Biochemist: The target is a DinB-like domain-containing protein: MTKEIEHLLQAFEEWALFVKTMIHLQERIWNSSLEEGKWTMKSIVSHVMLWDRYFYKEAIEKITLKQPVTLKHMNFEEFNRKAIEFGNRTETSEIVNKAITYRHKIMNDIRGLSEEQLHQTYLDAEGNVFYIPQYLKDFIWHDQHHMEPLKTYLESLEA

The starting nanobody, numbered sequentially, is: QVQLVESGGGLVRPGGSLRLSCAASGSGLPFFMYGWYRQAPGKQRELVARIILRTMIEYADSVKGRFTISRDNAKNAVYLQMNSLKPEDTAVYYCNAEVDDPGTTEYWGQGTQVTVSS

This is the structural model for those sequences.
């Protein structure tokens, strides 16, 4: 495994470590919105978890099993709506457990791949490209997109 | 305010190339998704290319192998490299972006004209 992939996995784990720091927060805080009309904390964690579940099931797990990836075009608006609905219907402890579990499943499976598998480009049936190093870079960036507002919100509660 | 500003359109002969650019201005949030759409006179607006992060890229069948979408997250910009242009590529090209928020807020540019003719 290259030094760059090791660094990417370290950065990719940061989301799970951050979620763990929030386990003991009051349910009222979990259900609160960061701003008017924005994500609740619970919805953000559900949203990131559902992306992890998607990529785990449709790409990473398939690669581990030496099966074709099954990624497909997503209706992004519908995906986000379903993440909010899931968060609203699901106990916080379950969301947190799933968030941590899927993140670690992805990381553990990637750590078990050969160098060839790690640097191979994969094509789905629609010809879309999946490339593990780019996937990790993209979702580290996506994590930061959501973590920064969460950190700001939590700091505002301490003042 | 966020605005999308396209540039790089123009008149080109068949077989030529153009590079379209689209940059966000205003209070900058990185966009989750960018797209290029086009509309010829009397026709419906159609998807040309879409990029979600850099992990998922989609092209219309009519442009596969000729057009390339890319993005620069540091500049909040998306690009469309158009090669081997044909008269049927003549259209107004629109930049689109979506924010990763509950409402999936989207923005559209004003469009840039691309004309492919002798």
């Amino acid at each position: 495994m290259t030094k760059e992939i090791e660094h990417l996995l370290q950065a990719f784990e940061e989301w799970a470590l951050f979620v763990k720091t929030m386990i003991h927060l009051q349910e009222r805080i979990w259900n609160s919105s960061l701003e008017e009309g924005k994500w609740t904390m619970k919805s953000i964690v559900s949203h990131v978890m559902l992306w992890d579940r998607y990529f785990y099931k449709e790409a990473i797990e398939k690669i581990t099993l030496k099966q074709p990836v099954t990624l497909k075009h997503m209706n992004f608006e519908e995906f986000n709506r379903k993440a909010i609905e899931f968060g609203n219907r699901t106990e916080t402890s379950e969301i947190v457990n799933k968030a941590i579990t899927y993140r670690h499943k992805i990381m553990n499976d990637i750590r078990g791949l050969s160098e060839e598998q790690l640097h191979q480009t994969y094509l789905d049936a629609e010809g879309n490209v999946f490339y593990i190093p780019q996937y990790l870079k993209d979702f580290i960036w996506h994590d930061q997109h959501h973590m920064e507002p969460l950190k700001t919100y939590l700091e505002s509660l301490e003042a | 305010q966020v605005q999308l500003v396209e540039s790089g359109g123009g008149l080109v002969r068949p077989g030529g190339s153009l590079r379209l650019s689209c940059a966000a201005s205003g209070s900058g949030l990185p966009f989750f998704m960018y797209g290029w759409y086009r509309q010829a006179p009397g026709k419906q607006r159609e998807l040309v290319a879409r990029i979600i992060l850099r992990t998922m890229i989609e092209y219309a069948d009519s442009v596969k192998g000729r057009f390339t979408i890319s993005r620069d997250n540091a500049k909040n910009a998306v690009y469309l490299q158009m090669n081997s242009l044909k008269p049927e590529d003549t259209a107004v090209y629109y930049c689109n972006a979506e924010v990763d928020d509950p409402g999936t807020t989207e923005y559209w540019g004003q469009g840039t004209q691309v004309t492919v003719s002798s």

Where does it sit?

Structural biologist: On a largely helical site, with the target's aromatic Trp51, Phe55, Phe76 and Trp141, its acidic Asp138, and its His47, His142 and His146. All structures and binding effects here are computed, not measured. Mutated residues are the binder's, and the residues they contact are the target's. Each round is compared with the reference, the best design so far.

Biochemist: In CDR2, Arg54 touches Gln134 and Thr55 touches Phe55, Phe130 and Tyr135; both hydrogen-bond to Asp138. Is predicted binding preserved, improved or reduced following Arg54Asn + Thr55Arg?

Structural biologist: Greatly reduced, with no reliable placement for the nanobody. A long, charged arginine may fit poorly among those rings, though either mutation could be responsible.

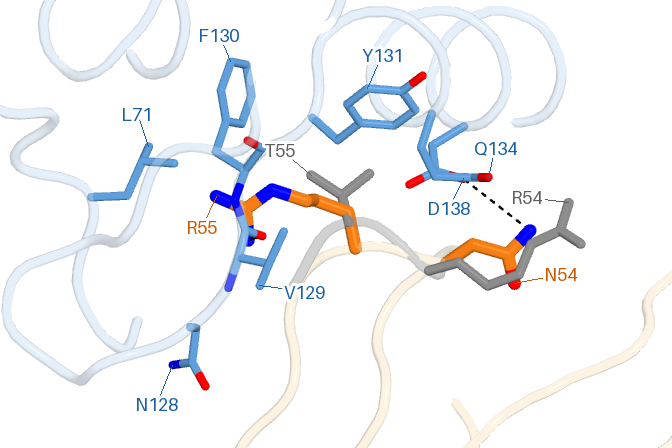
Arg54Asn + Thr55Arg near target Gln134, Asp138 and Phe130, with old side chains gray, new ones orange and target residues blue. Each close-up shows one of several predicted models, with close polar atoms joined by dashes; the text goes by what most predictions agree on, which may be fewer bonds.

Biochemist: Glu58 hydrogen-bonds to His73, and CDR3's Thr104 rests against Phe76 and Glu77. Is Glu58Asp + Thr104Ile likely to gain or lose affinity?

Structural biologist: Likely neither. Asp58 keeps the bond, though near the like-charged Glu126, and Ile104 keeps threonine's partners. The reference stays.

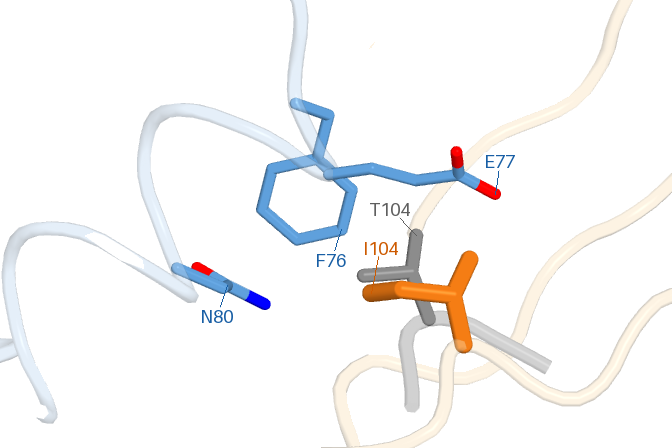
Thr104Ile beside target Phe76, Glu77 and Asn80.

Biochemist: CDR1's Phe32 contacts Trp51, Phe76 and His142; Met56 contacts Trp51 and Phe55; Pro102 contacts Lys38 and Trp39. Will Phe32Ile + Met56Trp + Pro102Val engage the modelled target more strongly?

Structural biologist: No, far less strongly, and the pose becomes uncertain. Tryptophan may be too bulky at 56, but no mutation is isolated.

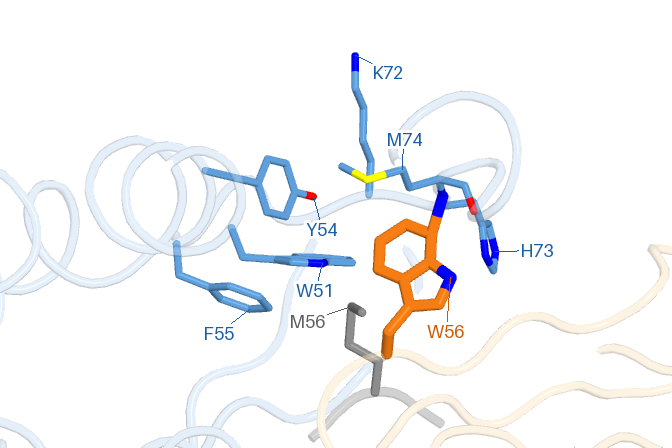
Met56Trp near target Trp51, Tyr54 and Phe55.

Biochemist: Pro30 lies against Trp141, which Phe31 only grazes, and Arg50 brushes His73. Is Pro30Ile + Phe31Val + Arg50Ser predicted to bind worse than the reference?

Structural biologist: Yes, worse. Ile30 adds His145 and His146, Val31 still grazes Trp141, and Ser50 has no stable partner. The binder's Asp100 and Asp101 lose backbone bonds to Trp39 and Asn80, which may outweigh the extra packing.

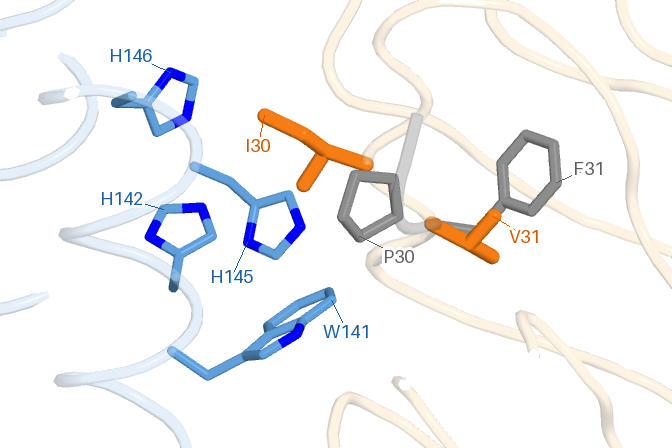
Pro30Ile + Phe31Val near target Trp141 and His145, with the old binder laid onto the new pose.

Biochemist: Leu53 meets Asp138, Phe139 and Trp141, Val99 skims Phe76, and Asp100 hydrogen-bonds to His47, His142, His146 and Trp39. What is predicted for binding after Leu53Val + Val99Phe + Asp100Asn?

Structural biologist: It is reduced, and no dependable pose emerges. Removing the negative charge among the histidines is a plausible cause, unproven with three mutations.

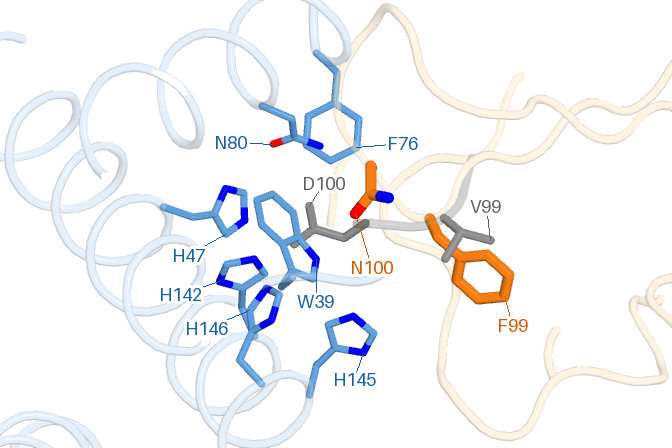
Asp100Asn + Val99Phe near target His47, Phe76 and His142, with the variant laid onto the earlier design's pose.

Biochemist: Pro30 has just Trp141, and Glu58 its bond to His73. Is Pro30Phe + Glu58Lys likely to gain or lose affinity?

Structural biologist: Likely to gain, so it becomes the reference. Phe30 spreads across Trp141, His142 and His145, while Lys58 trades the bond for packing on His73. A broad ring plausibly suits those flat side chains, and lysine may suit the nearby target Glu126; the credit cannot be divided.

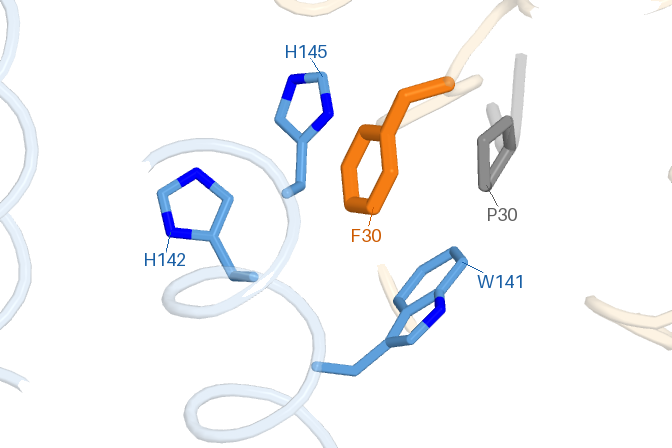
Pro30Phe against target Trp141, His142 and His145.

Biochemist: Phe30 now covers those rings, Glu98 skims Phe76, and Asp101 lightly touches Lys38, Trp39 and Asn80. Should Phe30Ser + Glu98Tyr + Asp101Thr engage more strongly?

Structural biologist: No, much less strongly in the prediction. Tyr98 reaches Phe76 and Glu77, but Ser30 loses His142, Thr101 loses Asn80, and the binder's Asp100 releases Trp39 and Phe76. Serine is probably too small to replace the ring.

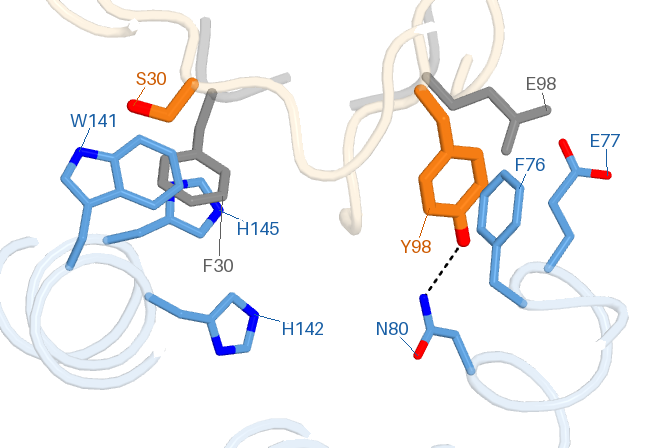
Phe30Ser + Glu98Tyr with target Trp141, His142, Phe76 and Glu77.

Biochemist: In this reference Thr55 contacts Phe55, Met56 contacts Trp51, Phe55 and Met74, and Glu98 skims Phe76. Is Thr55Ile + Met56Leu + Glu98Gln predicted to be worse?

Structural biologist: No, it's better, and all three carry forward. Ile55 adds Phe130, Tyr135, Asp138 and Phe139, Leu56 adds Leu71 and His73, and Gln98 settles against Phe76. Branched hydrophobic side chains seem to fill this aromatic patch well.

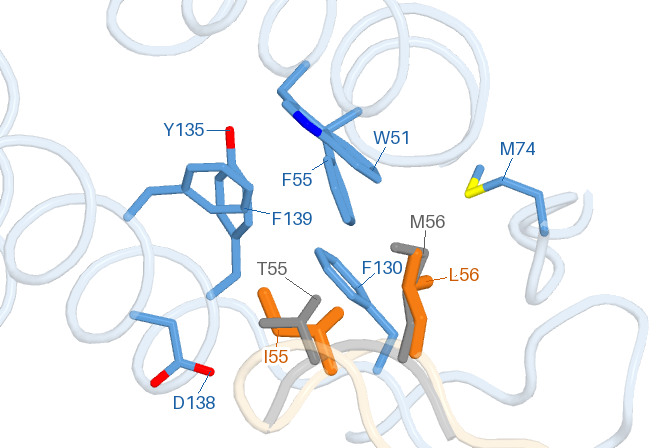
Thr55Ile + Met56Leu among target Trp51, Phe55, Phe130 and Tyr135.

Biochemist: Phe32 still contacts Trp51, Phe76 and His142. Arg54 touches Gln134 and holds Asp138 by a salt bridge and a backbone bond. How does predicted binding respond to Phe32Ile + Arg54Thr?

Structural biologist: It improves, making this the reference. Ile32 keeps only Phe76, while Thr54 hydrogen-bonds to Asp138 through both side chain and backbone. Elsewhere, the binder's Ile52 reaches Trp51, Asp100 regains Trp39, and Asp101 pairs with Lys38. Smaller residues may let the loops seat better. Phe32Ile alone therefore seems unlikely to explain round three.

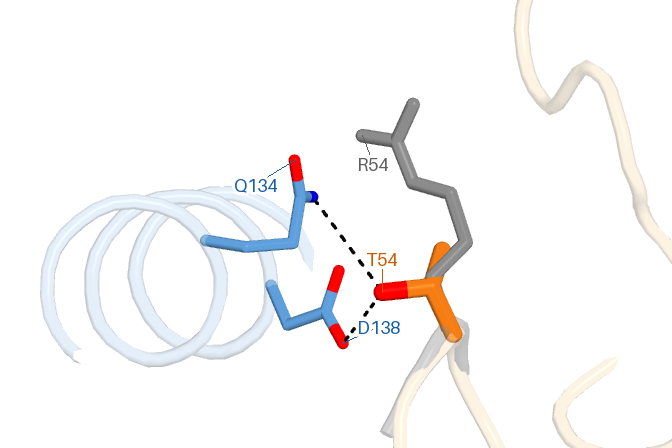
Arg54Thr beside target Gln134 and Asp138.

Biochemist: Leu29 has no lasting contact, Val99 skims Phe76, and Thr104 lies against Phe76, Glu77 and Asn80. Is Leu29Pro + Val99Arg + Thr104Gly likely to gain or lose affinity?

Structural biologist: Affinity probably holds, and the reference stays. Pro29 and Arg99 touch as little as their predecessors, and Gly104 loses threonine's contacts, suggesting those contribute little.

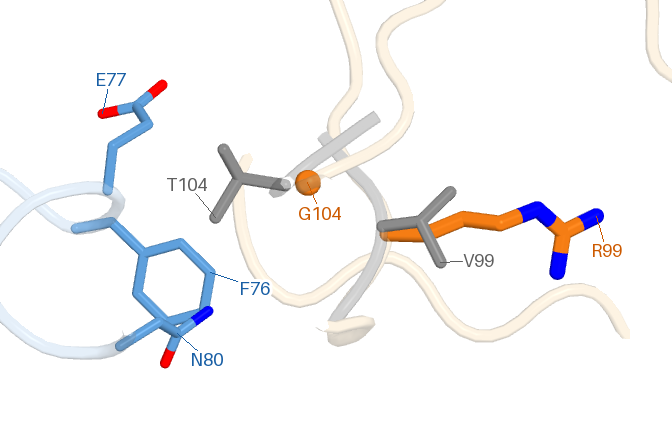
Thr104Gly + Val99Arg near target Phe76, Glu77 and Asn80.

Biochemist: Thr54 bonds to Asp138, Tyr59 brushes Asn128, and Pro102 rests on Lys38 and Trp39. Will Thr54Val + Tyr59His + Pro102Asp engage more strongly in the model?

Structural biologist: No, less strongly. Val54 touches Gln134 and keeps the backbone bond, but lacks a hydroxyl for Asp138. His59 drifts free, Asp102 loses Trp39, and CDR3's backbone bonds to Trp39 and Asn80 go. Any of these losses could matter.

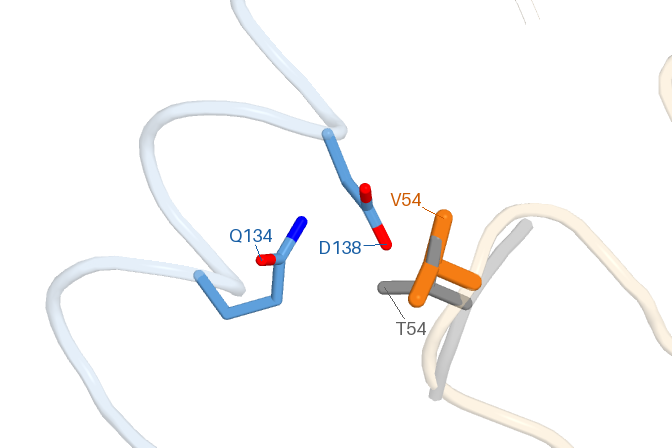
Thr54Val beside target Gln134 and Asp138.

Biochemist: With Val99 grazing Phe76 and Thr104 on Phe76, Glu77 and Asn80, is Val99Arg + Thr104Gly alone predicted to be worse?

Structural biologist: No, they're comparable, so nothing is adopted. Arg99 stays peripheral and Gly104 again has no steady partner. Leu29Pro apparently made little difference earlier.

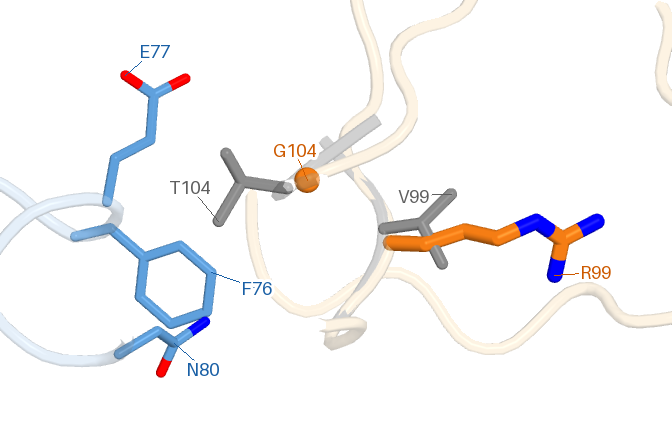
Thr104Gly + Val99Arg with target Phe76, Glu77 and Asn80.

Biochemist: Arg50 now rests on His73; Leu53 on Asp138, Phe139 and Trp141; Leu56 on Trp51, Phe55, Leu71 and His73. Does Arg50Gly + Leu53Ile + Leu56Phe preserve, improve or reduce predicted binding?

Structural biologist: It reduces it. Gly50 loses His73 and Ile53 loses Trp141. Phe56 adds Tyr54, Lys72 and Met74 but leaves His73, while the binder's Ile52 loses Trp51 and His73. The larger ring may displace its neighbours.

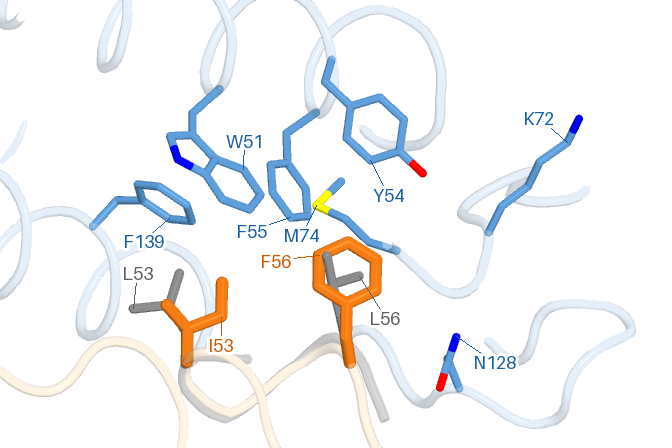
Leu56Phe + Leu53Ile near target Trp51, Tyr54, Phe55 and Phe139.

Biochemist: Ile57 lies against Asn128 and bonds to it through the backbone. Asp100 bonds to the histidines and Trp39, and touches Phe76. Is Ile57Ser + Asp100His likely to gain or lose affinity?

Structural biologist: Likely to lose a great deal. Ser57 keeps only the backbone bond. His100 still bonds to His47, His142 and His146 and packs more widely, but CDR3's backbone bonds to Trp39 and Asn80 disappear. Charge and compact size may matter more than extra contact.

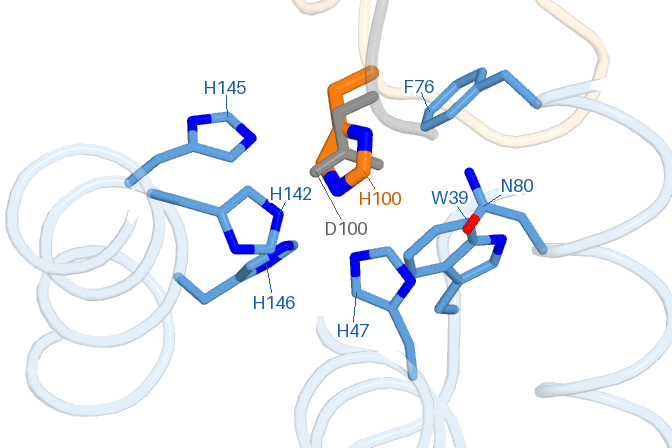
Asp100His among target His47, His142 and His146.

Biochemist: Ile52 contacts Trp51 and His73, Ile57 holds Asn128, and Asp100 has its histidine network. Will Ile52Leu + Ile57Leu + Asp100Tyr engage more strongly?

Structural biologist: No, the predicted binding is far weaker. Leu52 swaps His73 for Phe76, Leu57 loses the Asn128 bond, and Tyr100 lies against His47 and Phe76 without aspartate's hydrogen bonds. Every replacement of Asp100 accompanies a loss, though never as a lone mutation.

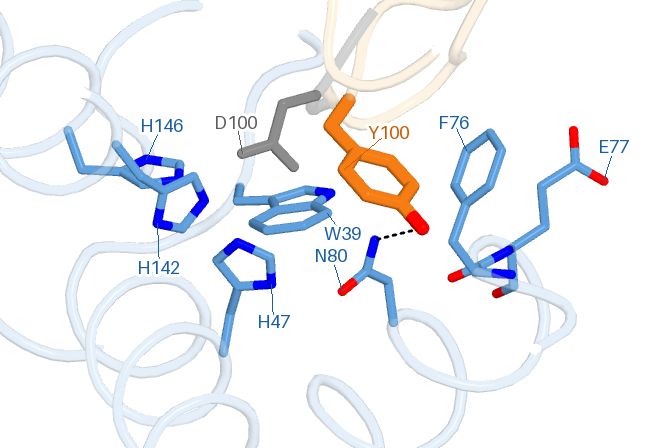
Asp100Tyr near target His47, Phe76, His142 and His146.

Biochemist: Which design comes out best?

Structural biologist: The round-nine reference, with Pro30Phe + Phe32Ile + Arg54Thr + Thr55Ile + Met56Leu + Glu58Lys + Glu98Gln. It has a confidently modelled interface and is predicted to bind far better than the start: QVQLVESGGGLVRPGGSLRLSCAASGSGLFFIMYGWYRQAPGKQRELVARIILTILIKYADSVKGRFTISRDNAKNAVYLQMNSLKPEDTAVYYCNAQVDDPGTTEYWGQGTQVTVSS

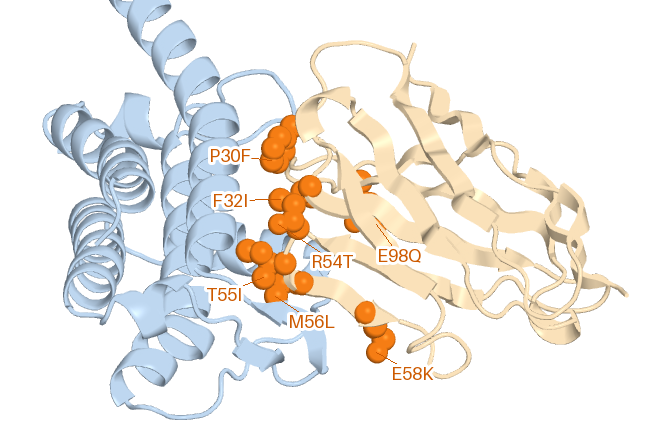
The final complex, with the target pale blue, the binder pale orange and side chains that differ from the start as orange spheres.

Biochemist: So what does this target want?

Structural biologist: The predictions favor an aromatic ring at binder position 30 against Trp141, His142 and His145, and branched hydrophobic residues at 52, 53, 55 and 56 along the patch around Trp51, Phe55 and Phe139. They favor threonine at 54 for Asp138, Ile57 against Asn128, and aspartate at 100 among the histidines, with Asp101 and Pro102 beside Lys38 and Trp39. Positions 29, 99 and 104 look tolerant. Since the mutations come in groups, the cautions are inferences: avoid arginine at 55, large rings at 56, shrinking Phe30 or Arg50, and replacing Asp100.